Mutating a minibinder against an M15 family metallopeptidase

The target is an M15 family metallopeptidase from Pelagerythrobacter marinus.

Target sequence: MATPVAGFDADFDPLGWARQQGFTPTSGFRTQAHQDALRAQGLTKTRHSSHTRGDALDFAVPKGMTKAQAIAMVQRQYPGAKAIPSNGNSIHVTFPGWGKAPDVSGSRRRYGGR

Starting binder sequence: MSKSEKVAIVDAIQNILMEIFFPIVEELEQEEIRRGRSNKAKDRLETIQKEIMKSLEDFKDELEDQ

Backbone model:
């Protein structure tokens, strides 16, 4: 059973929770420059992003789970979160007002990354 | 109506939309899995869901900036 969310205190760890569910983090905090580069590549449509505010995490869902099921799991654990399907097998989750999402982009794809 | 009350109403609309989208997106996703190939109806609905939810998120941001 999921632990109730008490806001954005030190125990608020949706990245850790998602990893425990078998989700693979694919994106978190982004600089505006990184967001602009993704737009130029056609990988996102928006100029403004919950990722640049530090409010969002993207996750790849594990094989055998639908994105709709993953969204429901997130909503049960974090009732204030806004989760939507995204490209491929991923979901995009916004935690409105969080502002502290970690940057997950470098350590998974590169040796010695950010 | 205060700024924070307007934002809360848009947030509640997003929550309602998440509940409405779930059963049909789930069914189309399961259909895609059963057929073993992409489902254009699922892709279209996911795009619509994403665009609506992001537009509402943008609207909350605009309200906060006023």
């Amino acid at each position: 059973m999921a632990t109730p969310v008490a806001g954005f205190d030190a125990d608020f760890d949706p990245l850790g929770w998602a990893r425990q569910q078998g989700f693979t983090p694919t994106s978190g905090f982004r600089t505006q420059a990184h967001q602009d580069a993704l737009r130029a590549q056609g990988l996102t449509k928006t100029r403004h992003s919950s990722h640049t505010r530090g409010d969002a995490l993207d996750f790849a869902v594990p094989k055998g789970m639908t994105k709709a099921q993953a969204i429901a799991m997130v909503q049960r654990q974090y009732p204030g979160a806004k989760a939507i399907p995204s490209n491929g097998n991923s979901i995009h989750v916004t935690f409105p007002g969080w502002g502290k999402a970690p940057d997950v982009s470098g350590s998974r794809r590169r040796y010695g990354g950010r | 109506m205060s700024k924070s009350e307007k934002v809360a109403i848009v947030d509640a609309i997003q929550n309602i939309l998440m509940e409405i989208f779930f059963p049909i997106v789930e069914e189309l996703e399961q259909e895609e899995i059963r057929r073993g190939r992409s489902n254009k109806a699922k892709d279209r609905l996911e795009t619509i869901q994403k665009e609506i939810m992001k537009s509402l998120e943008d609207f909350k941001d605009e309200l906060e900036d006023q």

All structures and outcomes here are computed predictions, not measurements.

The first variant carries A41Y, in the binder's second helix, where Ala41 has no stable contact with the target. The mutation is expected to hurt, and the starting design remains the parent, the design on which the next variant is built. The model cannot place this variant confidently, so no contacts explain the result.

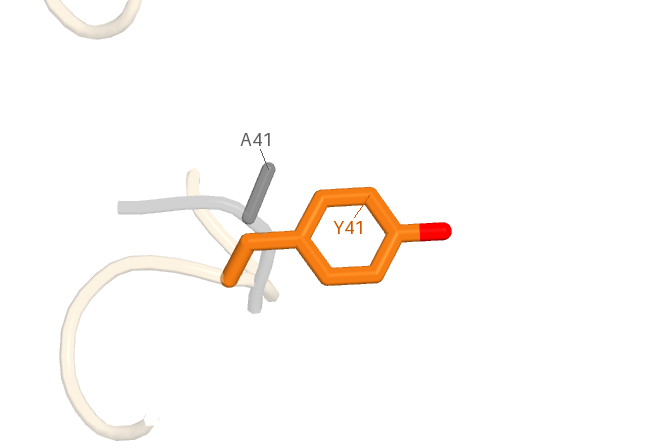
A41Y overlaid on the parent's pose, with the old side chain gray and the new one orange; target residues, blue in close-ups, are too distant to appear. Here and below, any dashes link polar atoms that lie close in one sampled model; only those that persist from model to model count as bonds in the text.

D11R reverses a charge in the first helix, where Asp11 forms a salt bridge with the target's Lys82. It is predicted to weaken binding greatly and is dropped. No reliable pose emerges, but an arginine here would probably repel the lysine that the aspartate attracts.

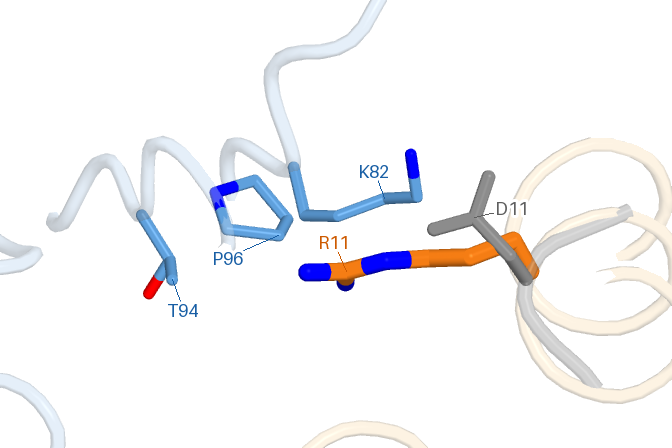
D11R overlaid on the parent's pose, with target Lys82, Thr94 and Pro96.

The next variant combines N15D, M18I and M53F. In the first helix, Asn15 hydrogen-bonds to target Lys82, and Met18 lies against target Gln75 and Lys82. From the second, Met53 touches target Lys82 and Ile84. The variant is predicted to bind much more tightly and becomes the parent.

Asp15 now forms a salt bridge with target Lys82, while Ile18 and Phe53 both rest against that lysine and Ile84. Binder Phe22 gains contact with target Ile71, and binder Gln49 with target Ile84, though binder Glu26 loses its hydrogen bonds to target Thr66 and Gln69. Another acid beside the lysine and hydrophobic side chains stiffer than methionine could both contribute, but no single mutation can take the credit.

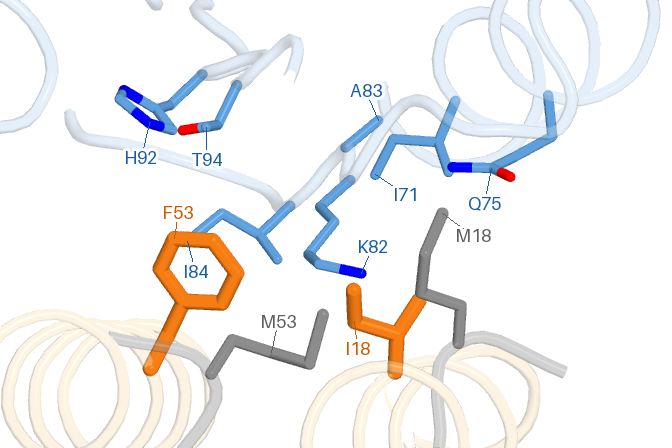
M18I and M53F among target residues including Lys82, Ile84 and His92.

F22W enlarges a first-helix ring that sits against target Ala68 and Ile71. By the model, this variant is far less likely to bind, so Phe22 stays. Tryptophan keeps both contacts and even adds a hydrogen bond to the backbone of Ala68. The contacts do not explain the loss, though the larger ring may fit poorly against this target helix.

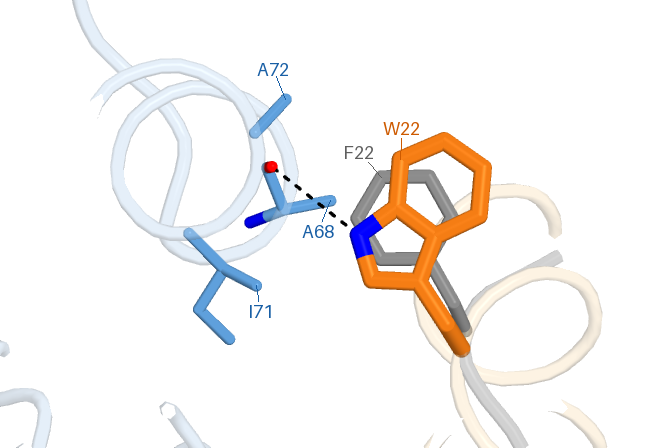
F22W beside target Ala68, Ile71 and Ala72.

K54E reverses a charge in the second helix, where Lys54 only grazes target Thr46 and His48. The mutation is expected to help and is carried forward. Glu54 is just as peripheral, brushing target Thr44 and Thr46, while binder Lys50 shifts a hydrogen bond from target Asn87 to Ser86. The benefit may be electrostatic, since the nearby target loop carries Lys45 and Arg47.

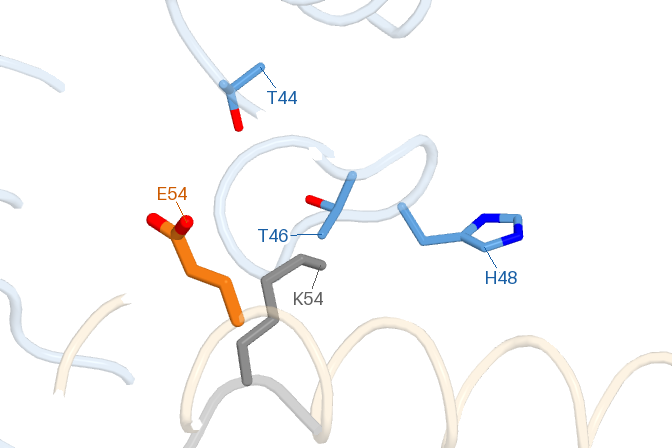
K54E with target Thr44, Thr46 and His48.

K50Q removes the charge from a second-helix residue that touches target Ile84 and Ser86 and hydrogen-bonds to the latter. Predicted binding is about the same, and the parent keeps Lys50. Gln50 rests on target Ser86 and hydrogen-bonds to the backbone of Pro85, apparently an even trade.

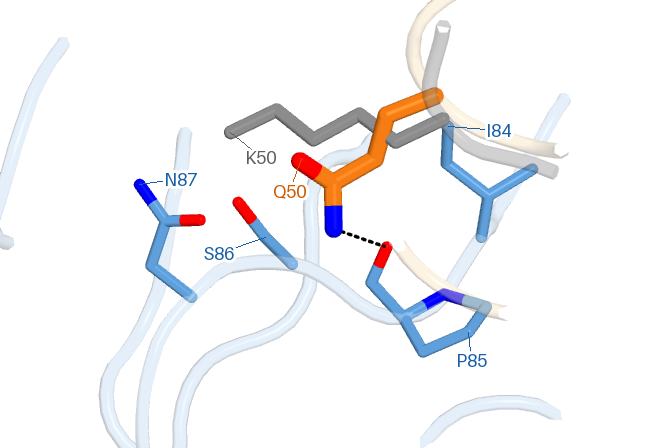
K50Q with target Ile84, Pro85, Ser86 and Asn87.

Q49Y puts an aromatic ring at the neighboring position, where Gln49 lies against target Ile84 and Pro85. The variant is predicted to bind more weakly and is set aside. Tyr49 touches the same pair, but binder Phe53 loses contact with target His92. The added bulk may disturb nearby packing without finding a new partner.

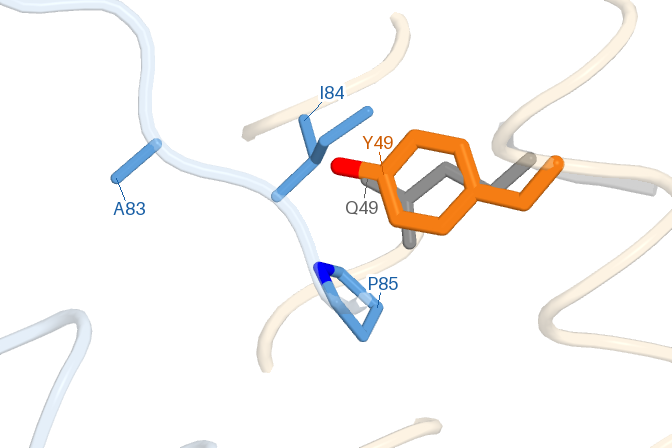
Q49Y beside target Ala83, Ile84 and Pro85.

F53L, E54K and E57V come together in the second helix. In the parent, Phe53 contacts target Lys82, Ile84 and His92, Glu54 skims target Thr44 and Thr46, and Glu57 forms a salt bridge with target Arg53. The combination is expected to hurt badly and is not kept. Its placement on the target is uncertain. It undoes the favorable K54E while removing a ring and a salt-bridging acid, and any of these could matter.

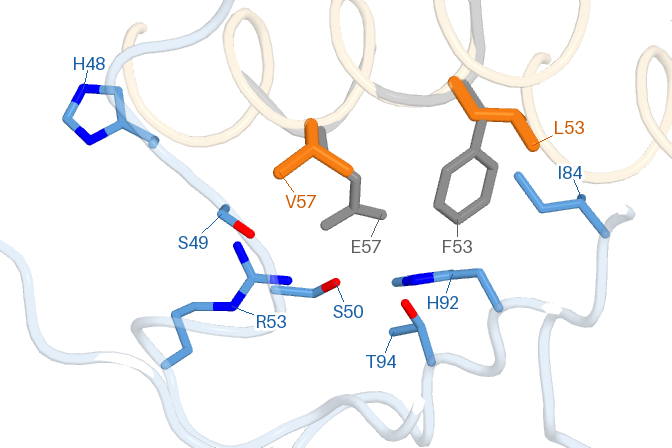
F53L and E57V overlaid on the parent's pose, with target residues including Arg53, Ile84 and His92.

D61I lies near the end of the second helix, where Asp61 touches target His48 and forms a salt bridge with Arg53. It is predicted to strengthen binding, and this variant becomes the parent. Ile61 settles against target His48, Ser49 and Arg53. Binder Glu57 trades its own bridge to that arginine for a hydrogen bond to target Thr94, and binder Glu64 pairs with the arginine instead. A salt bridge seems expendable here because a neighbor can supply the charge while isoleucine adds packing.

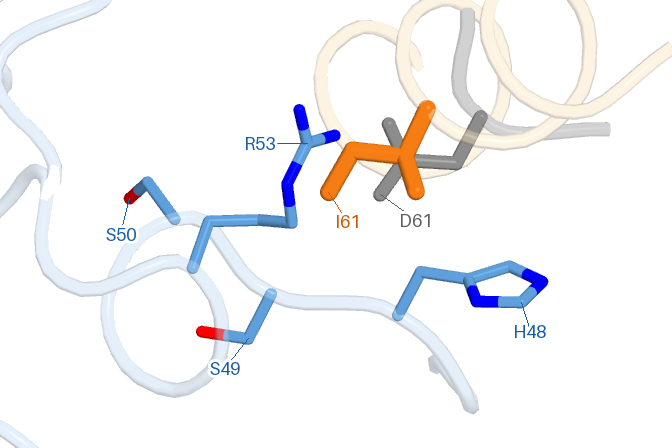
D61I with target His48, Ser49, Ser50 and Arg53.

D15E, I18K and F22L alter the first helix, where Asp15 pairs with target Lys82, Ile18 touches target Lys82 and Ile84, and Phe22 covers target Ala68 and Ile71. The variant is predicted to bind far more weakly, and the parent stands. Glu15 and Leu22 keep the old partners, while Lys18 retains target Ile84, leaves Lys82 and hydrogen-bonds to Gln75. Despite some gains elsewhere, binder Glu29 loses a hydrogen bond to the backbone of target Ala68, and binder Phe53 loses target His92. A positive charge in a hydrophobic patch beside a lysine is one plausible cause, but it is not tested alone.

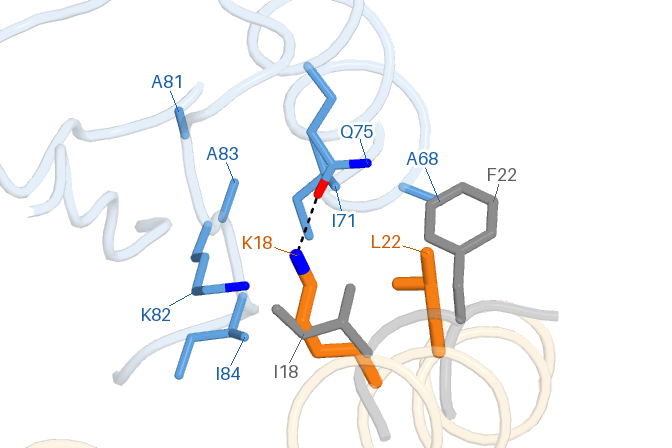
I18K and F22L among target residues including Ala68, Ile71, Gln75, Lys82 and Ile84.

E46K, E57D and D58E change three acids in the second helix. Glu46 forms a salt bridge with target Lys67 and touches Pro85, Glu57 hydrogen-bonds to target Thr94, and Asp58 lies against target Thr46 and His48, bonding to the histidine's backbone. Together they are expected to hurt, and none is kept. Lys46 now faces a like charge in target Lys67, Asp57 switches to target Ser50, and Glu58 adds a bond to the backbone of target Arg47. Binder Glu51 also loses its salt bridge with target Lys45. Poorer charge pairing probably outweighs the added hydrogen bonding.

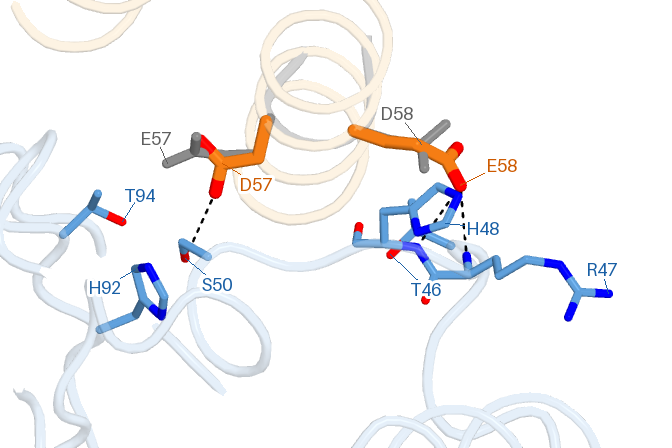
D58E and E57D with target residues including Arg47, His48, Ser50 and Thr94.

K50Q returns on the current parent, in which Lys50 touches target Ile84 and hydrogen-bonds to Ser86 and Asn87. Again the model sees essentially no difference, and lysine stays. Glutamine bonds to the backbone of target Pro85 as before, while binder Glu57 loses its bond to target Thr94. The positive charge at position 50 appears dispensable.

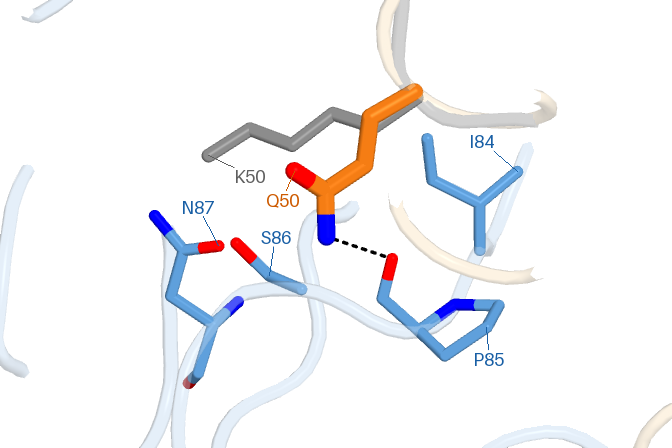
K50Q beside target Ile84, Pro85, Ser86 and Asn87.

E26L, K50F and E57L replace charged side chains with hydrophobic ones. Glu26, in the first helix, touches target Ala68, while Lys50 hydrogen-bonds to target Ser86 and Asn87, and Glu57 to target Thr94. The set is predicted to weaken binding sharply and is discarded. Leu26 stays on target Ala68, Phe50 meets target Ile84, Ser86 and His92, and Leu57 meets target Ser49 and Ser50. The hydrogen bonds are gone, and binder Gln49, Phe53 and Ile61 each lose some packing, suggesting that the new side chains compete with existing ones.

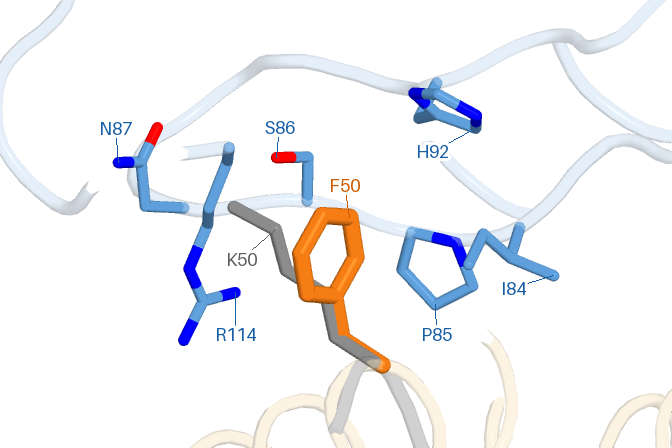
K50F among target residues including Ile84, Ser86, Asn87 and His92.

F22M, E29Y and D58Q span both helices. Phe22 rests on target Ala68 and Ile71, and Asp58 on target Thr46 and His48. Glu29, in the first helix, touches target Thr66 and Lys67 and hydrogen-bonds to the backbone of Lys67 and Ala68. The model finds this variant much less likely to bind, so the parent is unchanged. Met22 shifts to target Ile71 and Pro85, Gln58 adds a bond to the backbone of target Arg47, and Tyr29 makes no lasting contact. Losing the hydrogen bonds of binder Glu29 is a likely contributor.

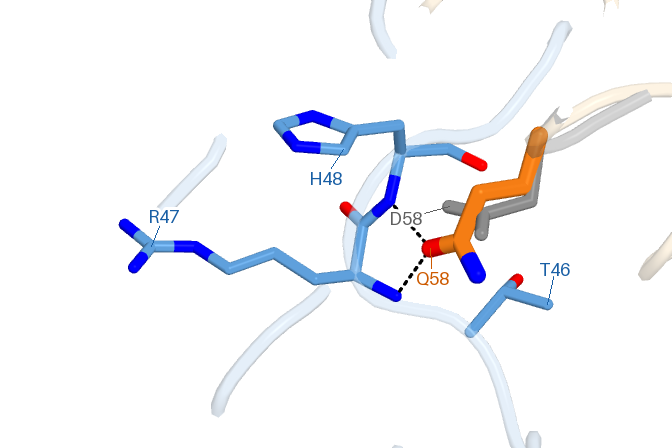
D58Q with target Thr46, Arg47 and His48.

E29H changes only that glutamate, with its bonds to the backbone of target Lys67 and Ala68. The mutation is expected to hurt greatly and is rejected. His29 finds no steady partner, and binder Phe22 and Glu26 lose their hold on the same target helix. A carboxylate suits the exposed backbone NH groups at the start of a helix, an anchoring role that neither histidine nor tyrosine seems to fill.

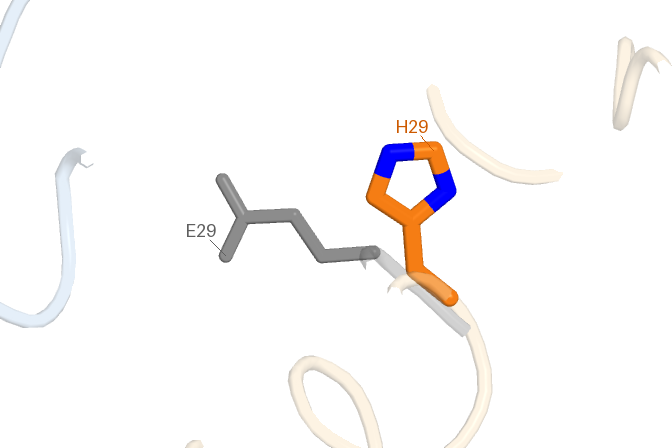
E29H, with the parent overlaid on the variant's pose and no target residue near enough to draw.

A8L enlarges a residue early in the first helix that only brushes target Met1. Predicted binding is essentially unchanged, and Ala8 is retained. Leu8 makes no consistent contact, so the position probably lies outside the working interface.

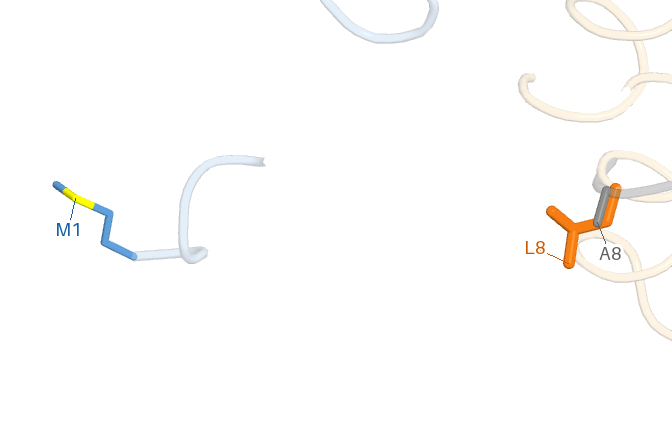
A8L with target Met1.

D11E, E46Y and Q49E are made together. Asp11 pairs with target Lys82, Glu46 pairs with target Lys67 and touches Pro85, and Gln49 lies on target Ile84 and Pro85. The variant is predicted to bind much more weakly and is not adopted. Without a trustworthy pose the cause is unclear, though tyrosine cannot preserve the salt bridge and Glu49 would bring a charge to nonpolar neighbors.

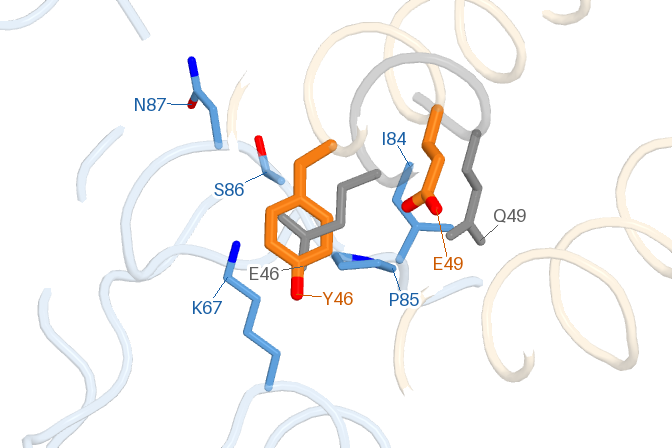
E46Y and Q49E with target residues including Lys67, Ile84 and Pro85.

The best design overall carries N15D, M18I, M53F, K54E and D61I. It is predicted to bind far more tightly than the starting design, with a confidently modelled interface.

Final binder sequence: MSKSEKVAIVDAIQDILIEIFFPIVEELEQEEIRRGRSNKAKDRLETIQKEIFESLEDFKIELEDQ

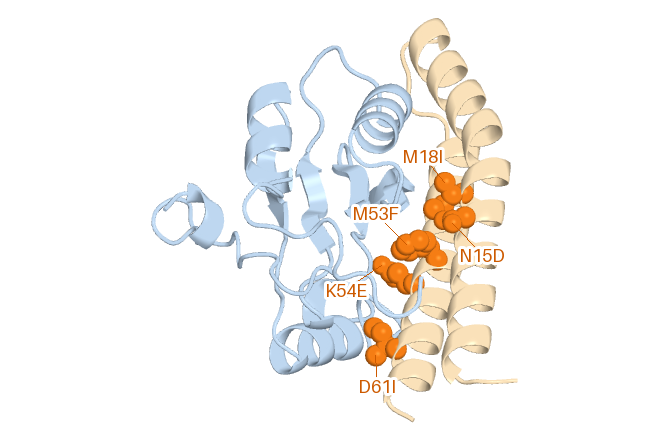
The final complex, with the target pale blue, the binder pale orange and the side chains that differ from the start as orange spheres.

The predictions favor a binder with hydrophobic packing surrounded by acids. Binder Ile18 and Phe53, introduced together with Asp15, cover target Lys82 and Ile84. Binder Phe22 fits against target Ala68 and Ile71, and binder Ile61 against target His48, Ser49 and Arg53. Among the binder's acids, Asp11 and Asp15 meet target Lys82, Glu46 meets target Lys67, Glu51 meets target Lys45, and Glu64 meets target Arg53. Glutamate is also favored at position 29, where it grips the target's backbone, and over lysine at position 54. Position 50 accepts either lysine or glutamine.

The predictions argue against positive charges facing the target's lysines, against replacing binder Glu29, and against extra aromatic bulk at binder positions 22, 41 and 49. They also disfavor trading the hydrogen bonds at binder positions 50 and 57 for hydrophobic contacts, though that evidence comes only from combined mutations.